# Substitutions in a minibinder against a Calidithermus DUF3996 protein

The target was a DUF3996 domain-containing protein from Calidithermus.

Target sequence: MKKGILVLLLLLNGIGWAQKSYFGIHPNIGVGVLGLGLEYAIQPWRFSLDYASLTLSDGVTTVNVNGLGLGADYISRIPLSEDKSSFFYYGGGMFLAYYFTDVASLLGLVPRVLGGVEFLLPQPQIALYLEPQLGYAYFPSTGGGGLILGLQLGIYFR

Starting binder sequence: PPNLSPKERAQRRLARMLLRAAGVGPDPPHPEYARFLLRVWAAFFRLGRRAFRRAFGLDDDDDDDDRRR

The two are predicted to dock like this:
Amino acid sequence: MKKGILVLLLLLNGIGWAQKSYFGIHPNIGVGVLGLGLEYAIQPWRFSLDYASLTLSDGVTTVNVNGLGLGADYISRIPLSEDKSSFFYYGGGMFLAYYFTDVASLLGLVPRVLGGVEFLLPQPQIALYLEPQLGYAYFPSTGGGGLILGLQLGIYFR
Amino acid sequence: PPNLSPKERAQRRLARMLLRAAGVGPDPPHPEYARFLLRVWAAFFRLGRRAFRRAFGLDDDDDDDDRRR
Repeated sequence: MKKGILVLLLLLNGIGWAQKSYFGIHPNIGVGVLGLGLEYAIQPWRFSLDYASLTLSDGVTTVNVNGLGLGADYISRIPLSEDKSSFFYYGGGMFLAYYFTDVASLLGLVPRVLGGVEFLLPQPQIALYLEPQLGYAYFPSTGGGGLILGLQLGIYFR
Repeated sequence: PPNLSPKERAQRRLARMLLRAAGVGPDPPHPEYARFLLRVWAAFFRLGRRAFRRAFGLDDDDDDDDRRR
């Protein structure tokens, strides 16, 4: 029974490999921020898994925060060139962020819109992207929220 | 008197610090970075307008495609 389920999962992975899907990575870098994100893109969908370590200060206290994130986005692409080596894209989705310290944890619900450009390189066979993001972060435990801006740069392995 | 637990106070402080660091609030900690992000968005919108114009119109020569006539 369990081996049959494993074989099915492996076959589904093989089918997914035959579809045009891409694995990607991006850094999470900012002032006091260091981390990494992974993405799996299978048009028109993109799914993300993120980690970041943040050092935040309010002038009195410095807090080290760990952040984990899950994202799902729907993305539309428009060719920028006739050879389809570059694309303009836009989309939106949801990002779930979980922030934790030694003393507190905080869930964020972040609906967002995004856009960007994607450049397909023939060698190495990768795509580079630059993606501005605009979201609204809502924290249910506090009832607070606010607009956030982001910029994401990364690589897909084609 | 408000009876926020130490955990709830820590959560509220963490949320404020996160929004201040990542947000577009009235007193951003790095205003030059916020301005940079807005310039990137402005450039993105300009590129997007060009991309839509090309995809749907003015520089498209689909009239030479004999399937479309």

All structures and effects on binding described here came from computation, and none from measurement.

## Hydrophobic contacts of both helices

The first candidate was Leu18Asp+Leu19Thr+Phe44Trp. In the binder's first helix, Leu18 lay against target Leu56, Tyr99 and Phe139, and Leu19 against Phe139, Gly145 and Gly146. In its second helix, Phe44 covered target Phe88, Gly115, Gly116 and Pro132. The result was a large predicted loss, with no reliable binding arrangement. A charge among hydrophobic residues was a plausible cause, though the other substitutions may have contributed.

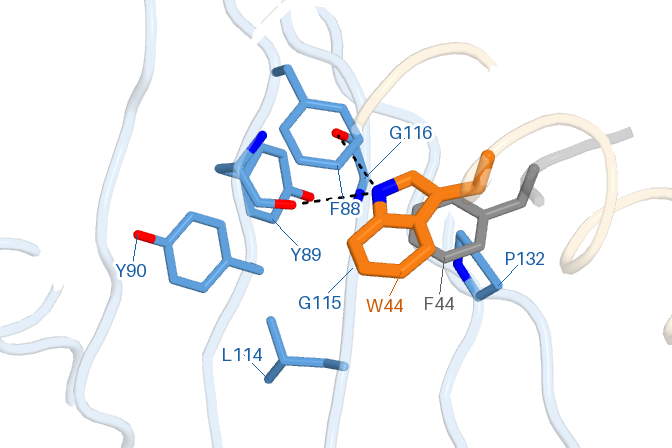
Phe44Trp near target Phe88, Gly115, Gly116 and Pro132, with the old side chain gray, the new one orange and target residues blue. The close-ups each come from a single predicted structure, whose polar contacts are dashed; some don't hold up in repeat predictions, and the text doesn't count them.

In Ala22Arg+Leu47Gln, the original alanine touched target Ile148 and shared a backbone hydrogen bond with Leu149, while the leucine met target Leu80 and Phe88. The pair was predicted to be neutral and was not kept. Arg22 preserved the alanine's interactions, whereas Gln47 made no lasting contact, suggesting that position 47 contributed little.

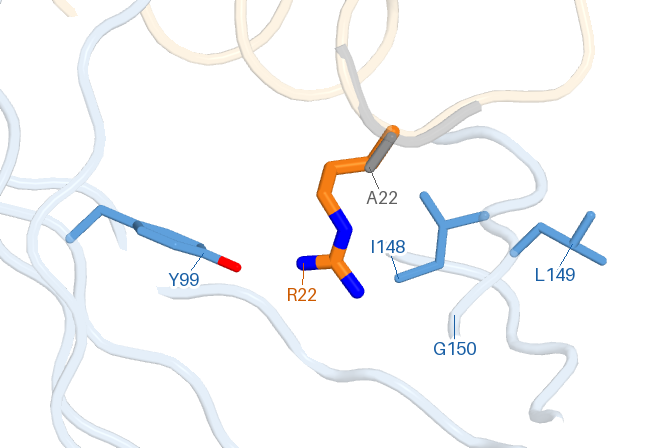
Ala22Arg beside target Tyr99, Ile148 and Leu149.

Phe44Leu+Ala51Leu altered two binder residues resting on target Phe88. Predicted binding was essentially unchanged, and the baseline stood. Leu44 lost target Gly115 while Leu51 reached Leu80, so small effects may have cancelled.

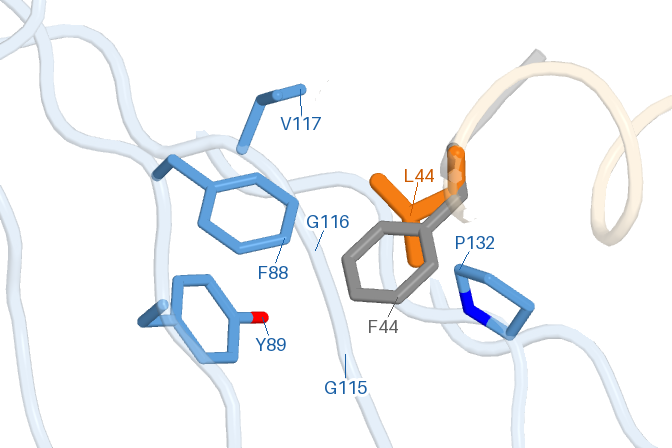
Phe44Leu with target Phe88, Gly115, Gly116 and Pro132.

Val24Leu+Phe44Met paired another replacement of Phe44 with one in the binder's loop, where Val24 touched target Leu147 and Leu149 and bonded backbone to backbone with Leu147. This candidate was expected to be a stronger binder and became the baseline. Leu24 kept the same partners, Met44 added target Val117, and binder Trp41 gained a hydrogen bond to the backbone of target Gln133. Flexible methionine may have fitted the glycine-rich surface better than a rigid ring, although Leu24 could share the credit.

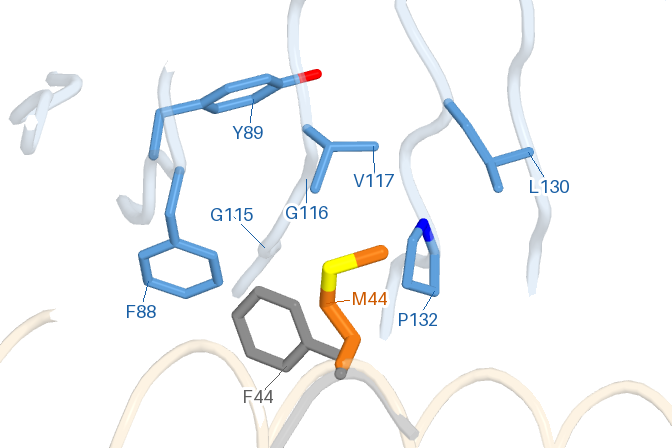
Ala-free view of Phe44Met among target Phe88, Gly115, Gly116, Val117 and Pro132.

Next came Ala15Met+Ala21Asn+Ala55His. Ala15 touched target Phe139, while Ala21 and Ala55 only grazed target Leu56 and Ile78, respectively. A predicted gain made this the new baseline. Met15 extended to target Leu106, Thr142 and Gly144, Asn21 settled against Leu56, and His55 met Ile78 and Pro79. Filling space the alanines had left empty probably outweighed the loss of contact between binder positions 47 and 51 and target Phe88.

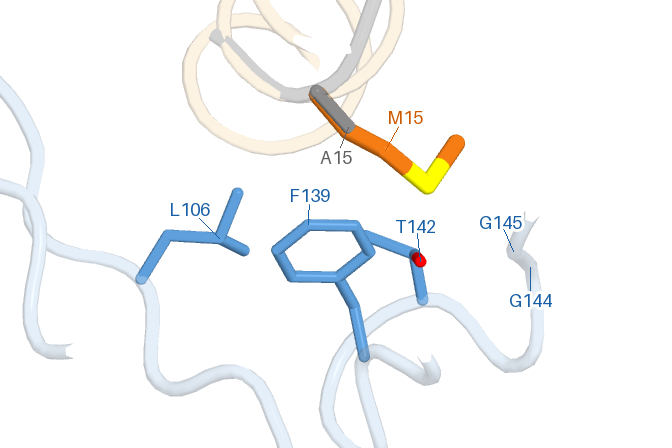
Ala15Met with target Leu106, Phe139, Thr142 and Gly144.

## The rim and the glycine-rich strand

Arg12Leu+Ala34Leu replaced an arginine lying against target Thr142 and an alanine at the fringe of target Leu149. The combination was predicted to be neutral and was dropped. Each leucine reproduced its predecessor's contact, so extra hydrophobicity apparently offered little here.

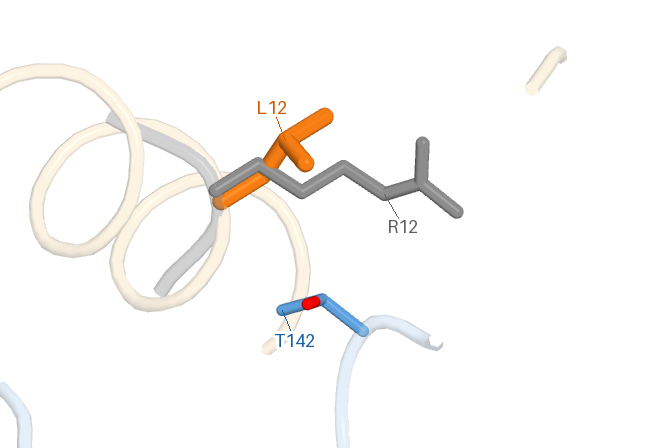
Arg12Leu next to target Thr142.

Gly23Ile+Met44Ser+Gly48Ile removed the methionine from the patch around target Gly115 and enlarged two glycines, Gly23 close to target Leu147 and Ile148, and Gly48 close to Phe88. The candidate was expected to be a weaker binder and was set aside. Ser44 touched only target Leu130 and Pro132, while Ile48 took over Gly115 and Gly116. Ile23 met target Leu149, but binder residues 22, 24 and 37 lost nearby contacts. The added bulk may have displaced its neighbors without making up for the methionine.

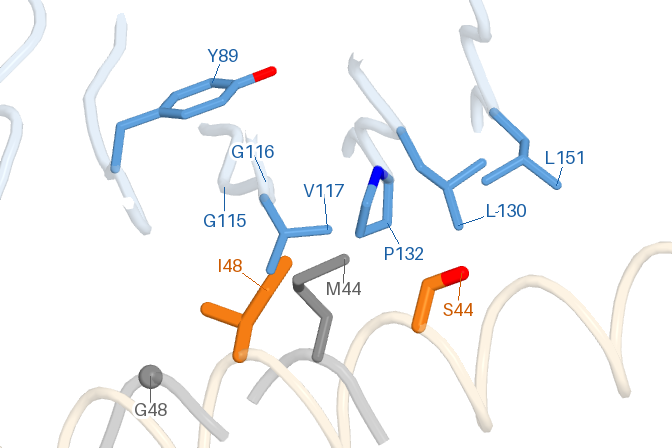
Met44Ser and Gly48Ile near target Gly115, Gly116, Leu130 and Pro132.

For Asn21Leu+Leu38Phe+Arg54Leu, the old residues had rested on target Leu56, rested on Leu149 and brushed Leu80, respectively. The set was predicted to be deleterious, leaving the baseline in place. Binder Leu21 still met target Leu56, but Phe38 hardly reached Leu149 and the leucine at binder position 54 found no stable partner. The ring may have fitted less well than leucine at position 38.

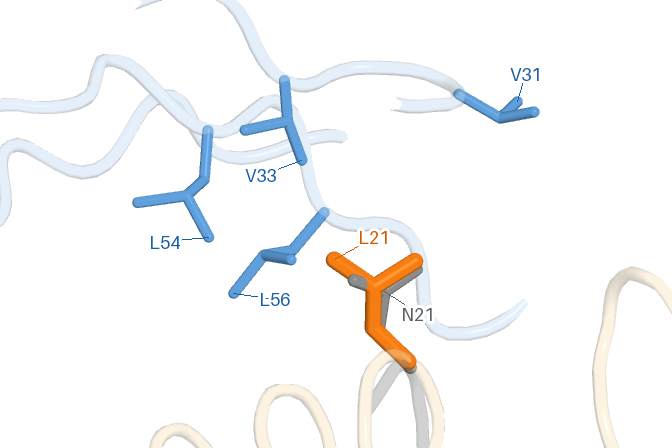
Asn21Leu with target Val31, Val33, Leu54 and Leu56.

## Along the first helix

Arg13Lys+Leu14Pro+Leu38Gln involved Arg13, which formed a salt bridge with target Asp58 and a hydrogen bond with Thr61. Leu14 lay on target Val65 and Leu106, and Leu38 on Leu149. The predicted loss was large, no dependable complex emerged, and the candidate was discarded. Proline lacks the backbone hydrogen that a helix needs, making it the leading suspect, although Gln38 also removed a hydrophobic side chain.

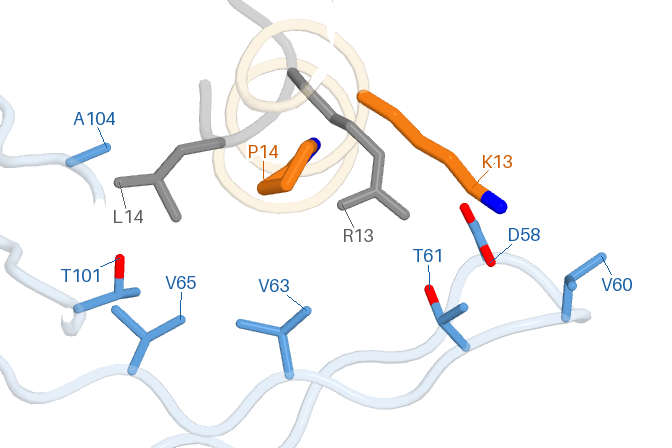
Leu14Pro and Arg13Lys, overlaid on the baseline's pose, near target Asp58, Thr61, Val63 and Val65.

In Arg12Lys+Leu19His+Phe56Leu, Arg12 had touched target Thr142, Leu19 had covered target Phe139, Gly145 and Gly146, and Phe56 had no consistent partner. A predicted loss ruled the candidate out. The contacts did not explain it, since all were retained and His19 added a hydrogen bond to the backbone of target Gly146. Burying a polar ring may have cost more than that bond returned.

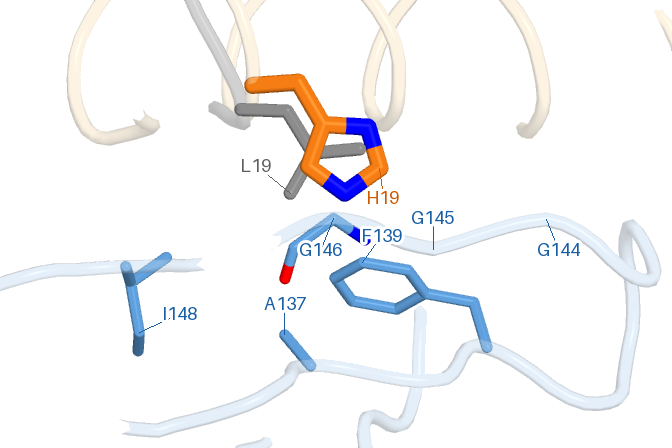
Leu19His against target Phe139, Gly145 and Gly146.

Met17Ile+Leu18Ile+Trp41Ile introduced isoleucine in both helices. Met17 spanned target Leu56, Ser57, Asp58 and Val63, and Leu18 touched Leu56 and Tyr99. Trp41 lay across target Val113, Leu114, Pro132, Gln133, Leu134 and Leu149. The trio was predicted to be neutral and was not adopted. Ile17 lost target Ser57, Ile18 lost Leu56, and Ile41 kept only glancing contacts, without the tryptophan's hydrogen bond. New contacts of binder Leu14 with target Ala104 and binder Arg20 with target Asp58 may have compensated, but the tolerance remained largely unexplained.

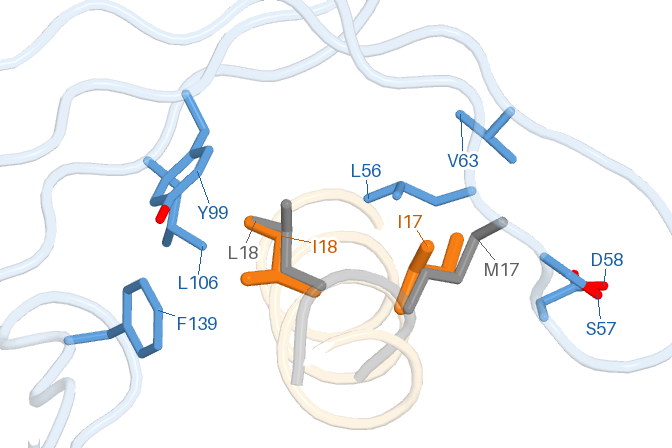
Met17Ile and Leu18Ile beside target Leu56, Ser57, Asp58, Val63 and Tyr99.

## Contacts at both ends of the site

Met15Ala+Leu37Val+Met44Phe restored two starting residues and shortened Leu37, which touched target Leu149 and Leu151. The methionines occupied the patches around target Phe139 and Gly115. This candidate was expected to be a weaker binder and went no further. Ala15 kept only target Phe139, Val37 lost Leu151, and Phe44 lost Val117. That agreed with a benefit from the methionines' reach, without isolating either one.

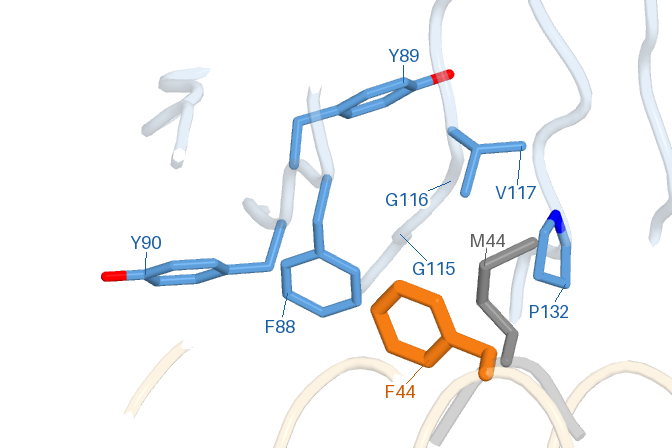
Met44Phe among target Phe88, Gly115, Gly116, Val117 and Pro132.

Arg12His+Ala22Ile+His55Arg changed the binder residues facing target Thr142, Ile148 and the Ile78–Pro79 pair, respectively. Predicted binding stayed about level, so the baseline remained. His12 held target Thr142, Ile22 kept Ile148 but lost the backbone bond to Leu149, and Arg55 kept only Ile78. Those lost interactions were perhaps minor, or were offset as binder Leu14 and Phe36 reached target Ala104 and Leu151.

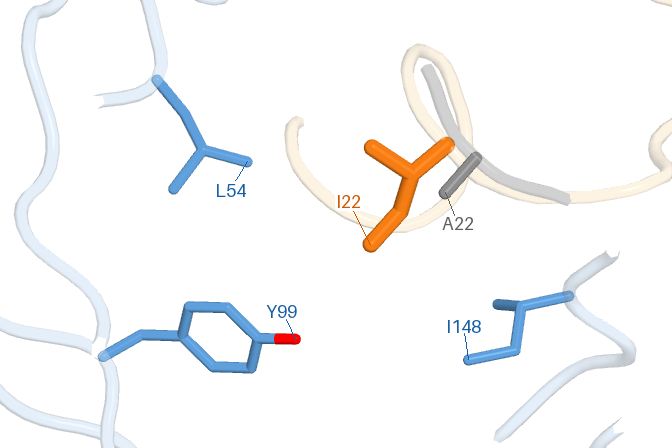
Ala22Ile near target Leu54, Tyr99 and Ile148.

Arg13Gln+Gly23Ser+His55Thr replaced the arginine bonded to target Asp58 and Thr61, the glycine skirting Leu147 and Ile148, and the histidine on Ile78 and Pro79. The substitutions were together predicted to be deleterious and were rejected. Gln13 had no persistent partner, Ser23 merely brushed target Leu147, and Thr55 lost Pro79. Because the previous candidate had lost Pro79 without a net penalty, the missing salt bridge was the likelier cause.

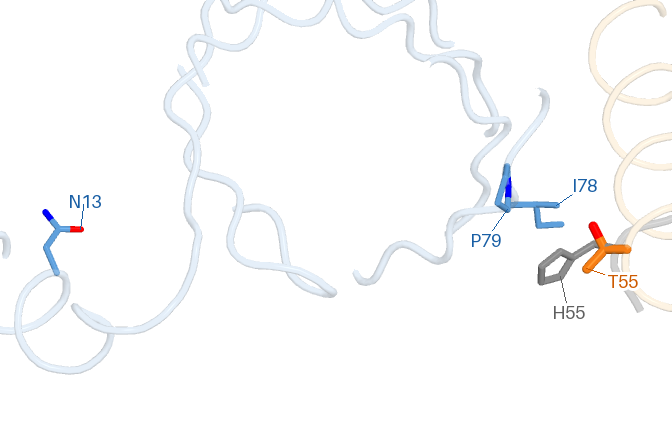
His55Thr with target Asn13, Ile78 and Pro79.

In Gln11Asn+Met44Leu+Leu47Met, Gln11 had hydrogen-bonded to the backbone of target Ser105, Met44 had stretched from target Phe88 to Pro132, and Leu47 had skimmed Leu80 and Val117. The outcome was a predicted loss, and nothing was carried forward. Asn11 kept the bond and Met47 settled on target Val117, but Leu44 retained only Pro132. Branched leucine seemed less able than methionine to cover this patch.

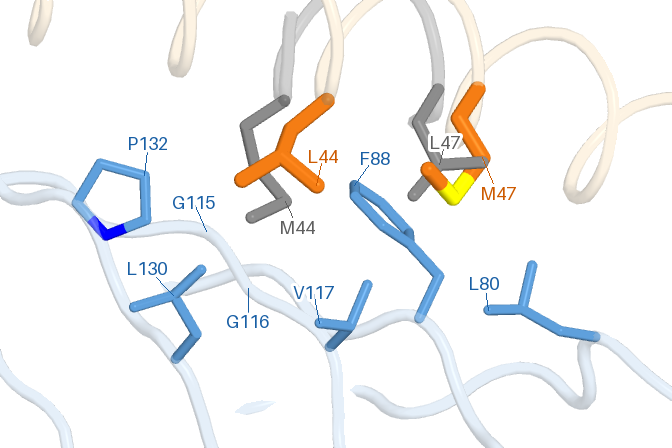
Met44Leu and Leu47Met near target Phe88, Val117 and Pro132.

## Around the target's Leu54–Asp58 stretch

Arg12His+Ala22Gln+Ala34Asn replaced the arginine on target Thr142, the alanine engaging Ile148 and Leu149, and the alanine just within reach of Leu149. The combination was predicted to be beneficial and became the baseline. His12 and Asn34 kept similar contacts, while Gln22 gave up the alanine's partners for target Leu54. Binder Arg20 and Asn21 gained contacts with target Asp58 and Ser57, although Met15 lost target Leu106. A closer fit along this stretch may have driven the gain. His12 had also appeared in a neutral candidate, which pointed tentatively to the other substitutions.

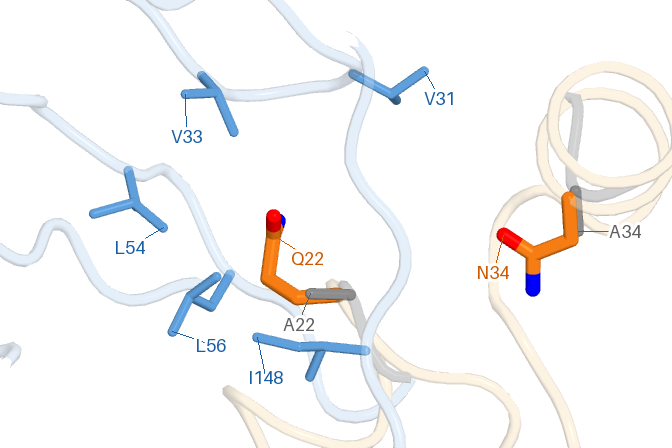
Ala22Gln and Ala34Asn with target Val31, Leu54, Leu56 and Ile148.

Arg13Pro+Leu14Tyr+Gly23Ser altered the arginine paired with target Asp58, the leucine on Val65 and Leu106, and the glycine beside Leu147. The candidate was expected to be a much weaker binder, had no credible placement on the target, and was dropped. Proline probably disturbed the helix as well as removing the salt bridge, and tyrosine may have crowded its site.

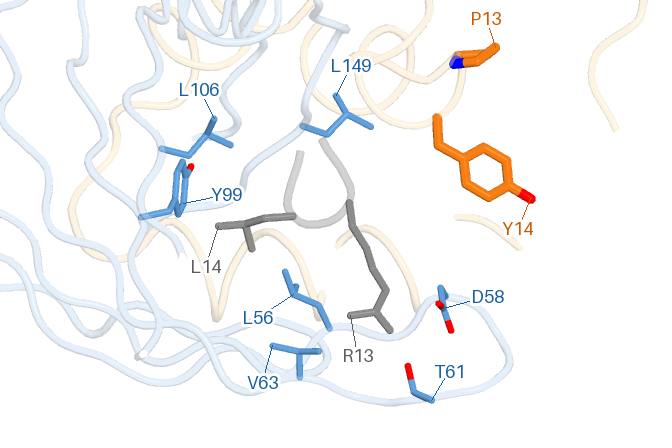
Leu14Tyr and Arg13Pro, superimposed on the baseline's pose, near target Asp58, Thr61, Val63 and Leu106.

## The resulting interface

The best design carried Arg12His+Ala15Met+Ala21Asn+Ala22Gln+Val24Leu+Ala34Asn+Phe44Met+Ala55His. It was expected to be a much stronger binder than the starting design, and its interface was modelled with confidence.

Final binder sequence: PPNLSPKERAQHRLMRMLLRNQGLGPDPPHPEYNRFLLRVWAAMFRLGRRAFRRHFGLDDDDDDDDRRR

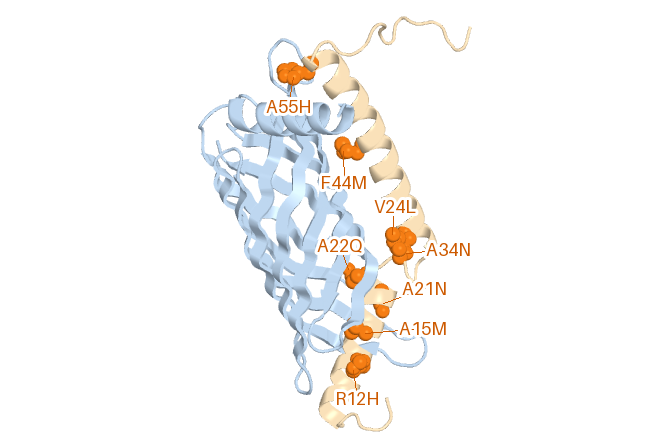
The whole final complex, with the target pale blue, the binder pale orange and side chains that differ from the start as orange spheres.

The predictions favored broad hydrophobic coverage with polar contacts alongside, though substitutions came in groups and individual roles were inferred. Methionine suited binder position 44, over target Gly115–Val117, and position 15, by target Phe139. Leucines at binder positions 14, 18 and 19 supported the first helix, while those at 24, 37 and 38 gathered around target Leu149. Binder Trp41 made extensive contacts but was replaceable in one combination.

Among polar residues, the predictions favored binder Arg13 opposite target Asp58, Asn21 and Gln22 along target Leu54–Ser57, and His55 by target Ile78. Binder positions 12 and 34 appeared permissive. The candidates to avoid were those with proline in the first helix, charged or polar residues at positions 18 and 19, a non-leucine residue at 38, or serine, leucine or an aromatic ring in place of Met44.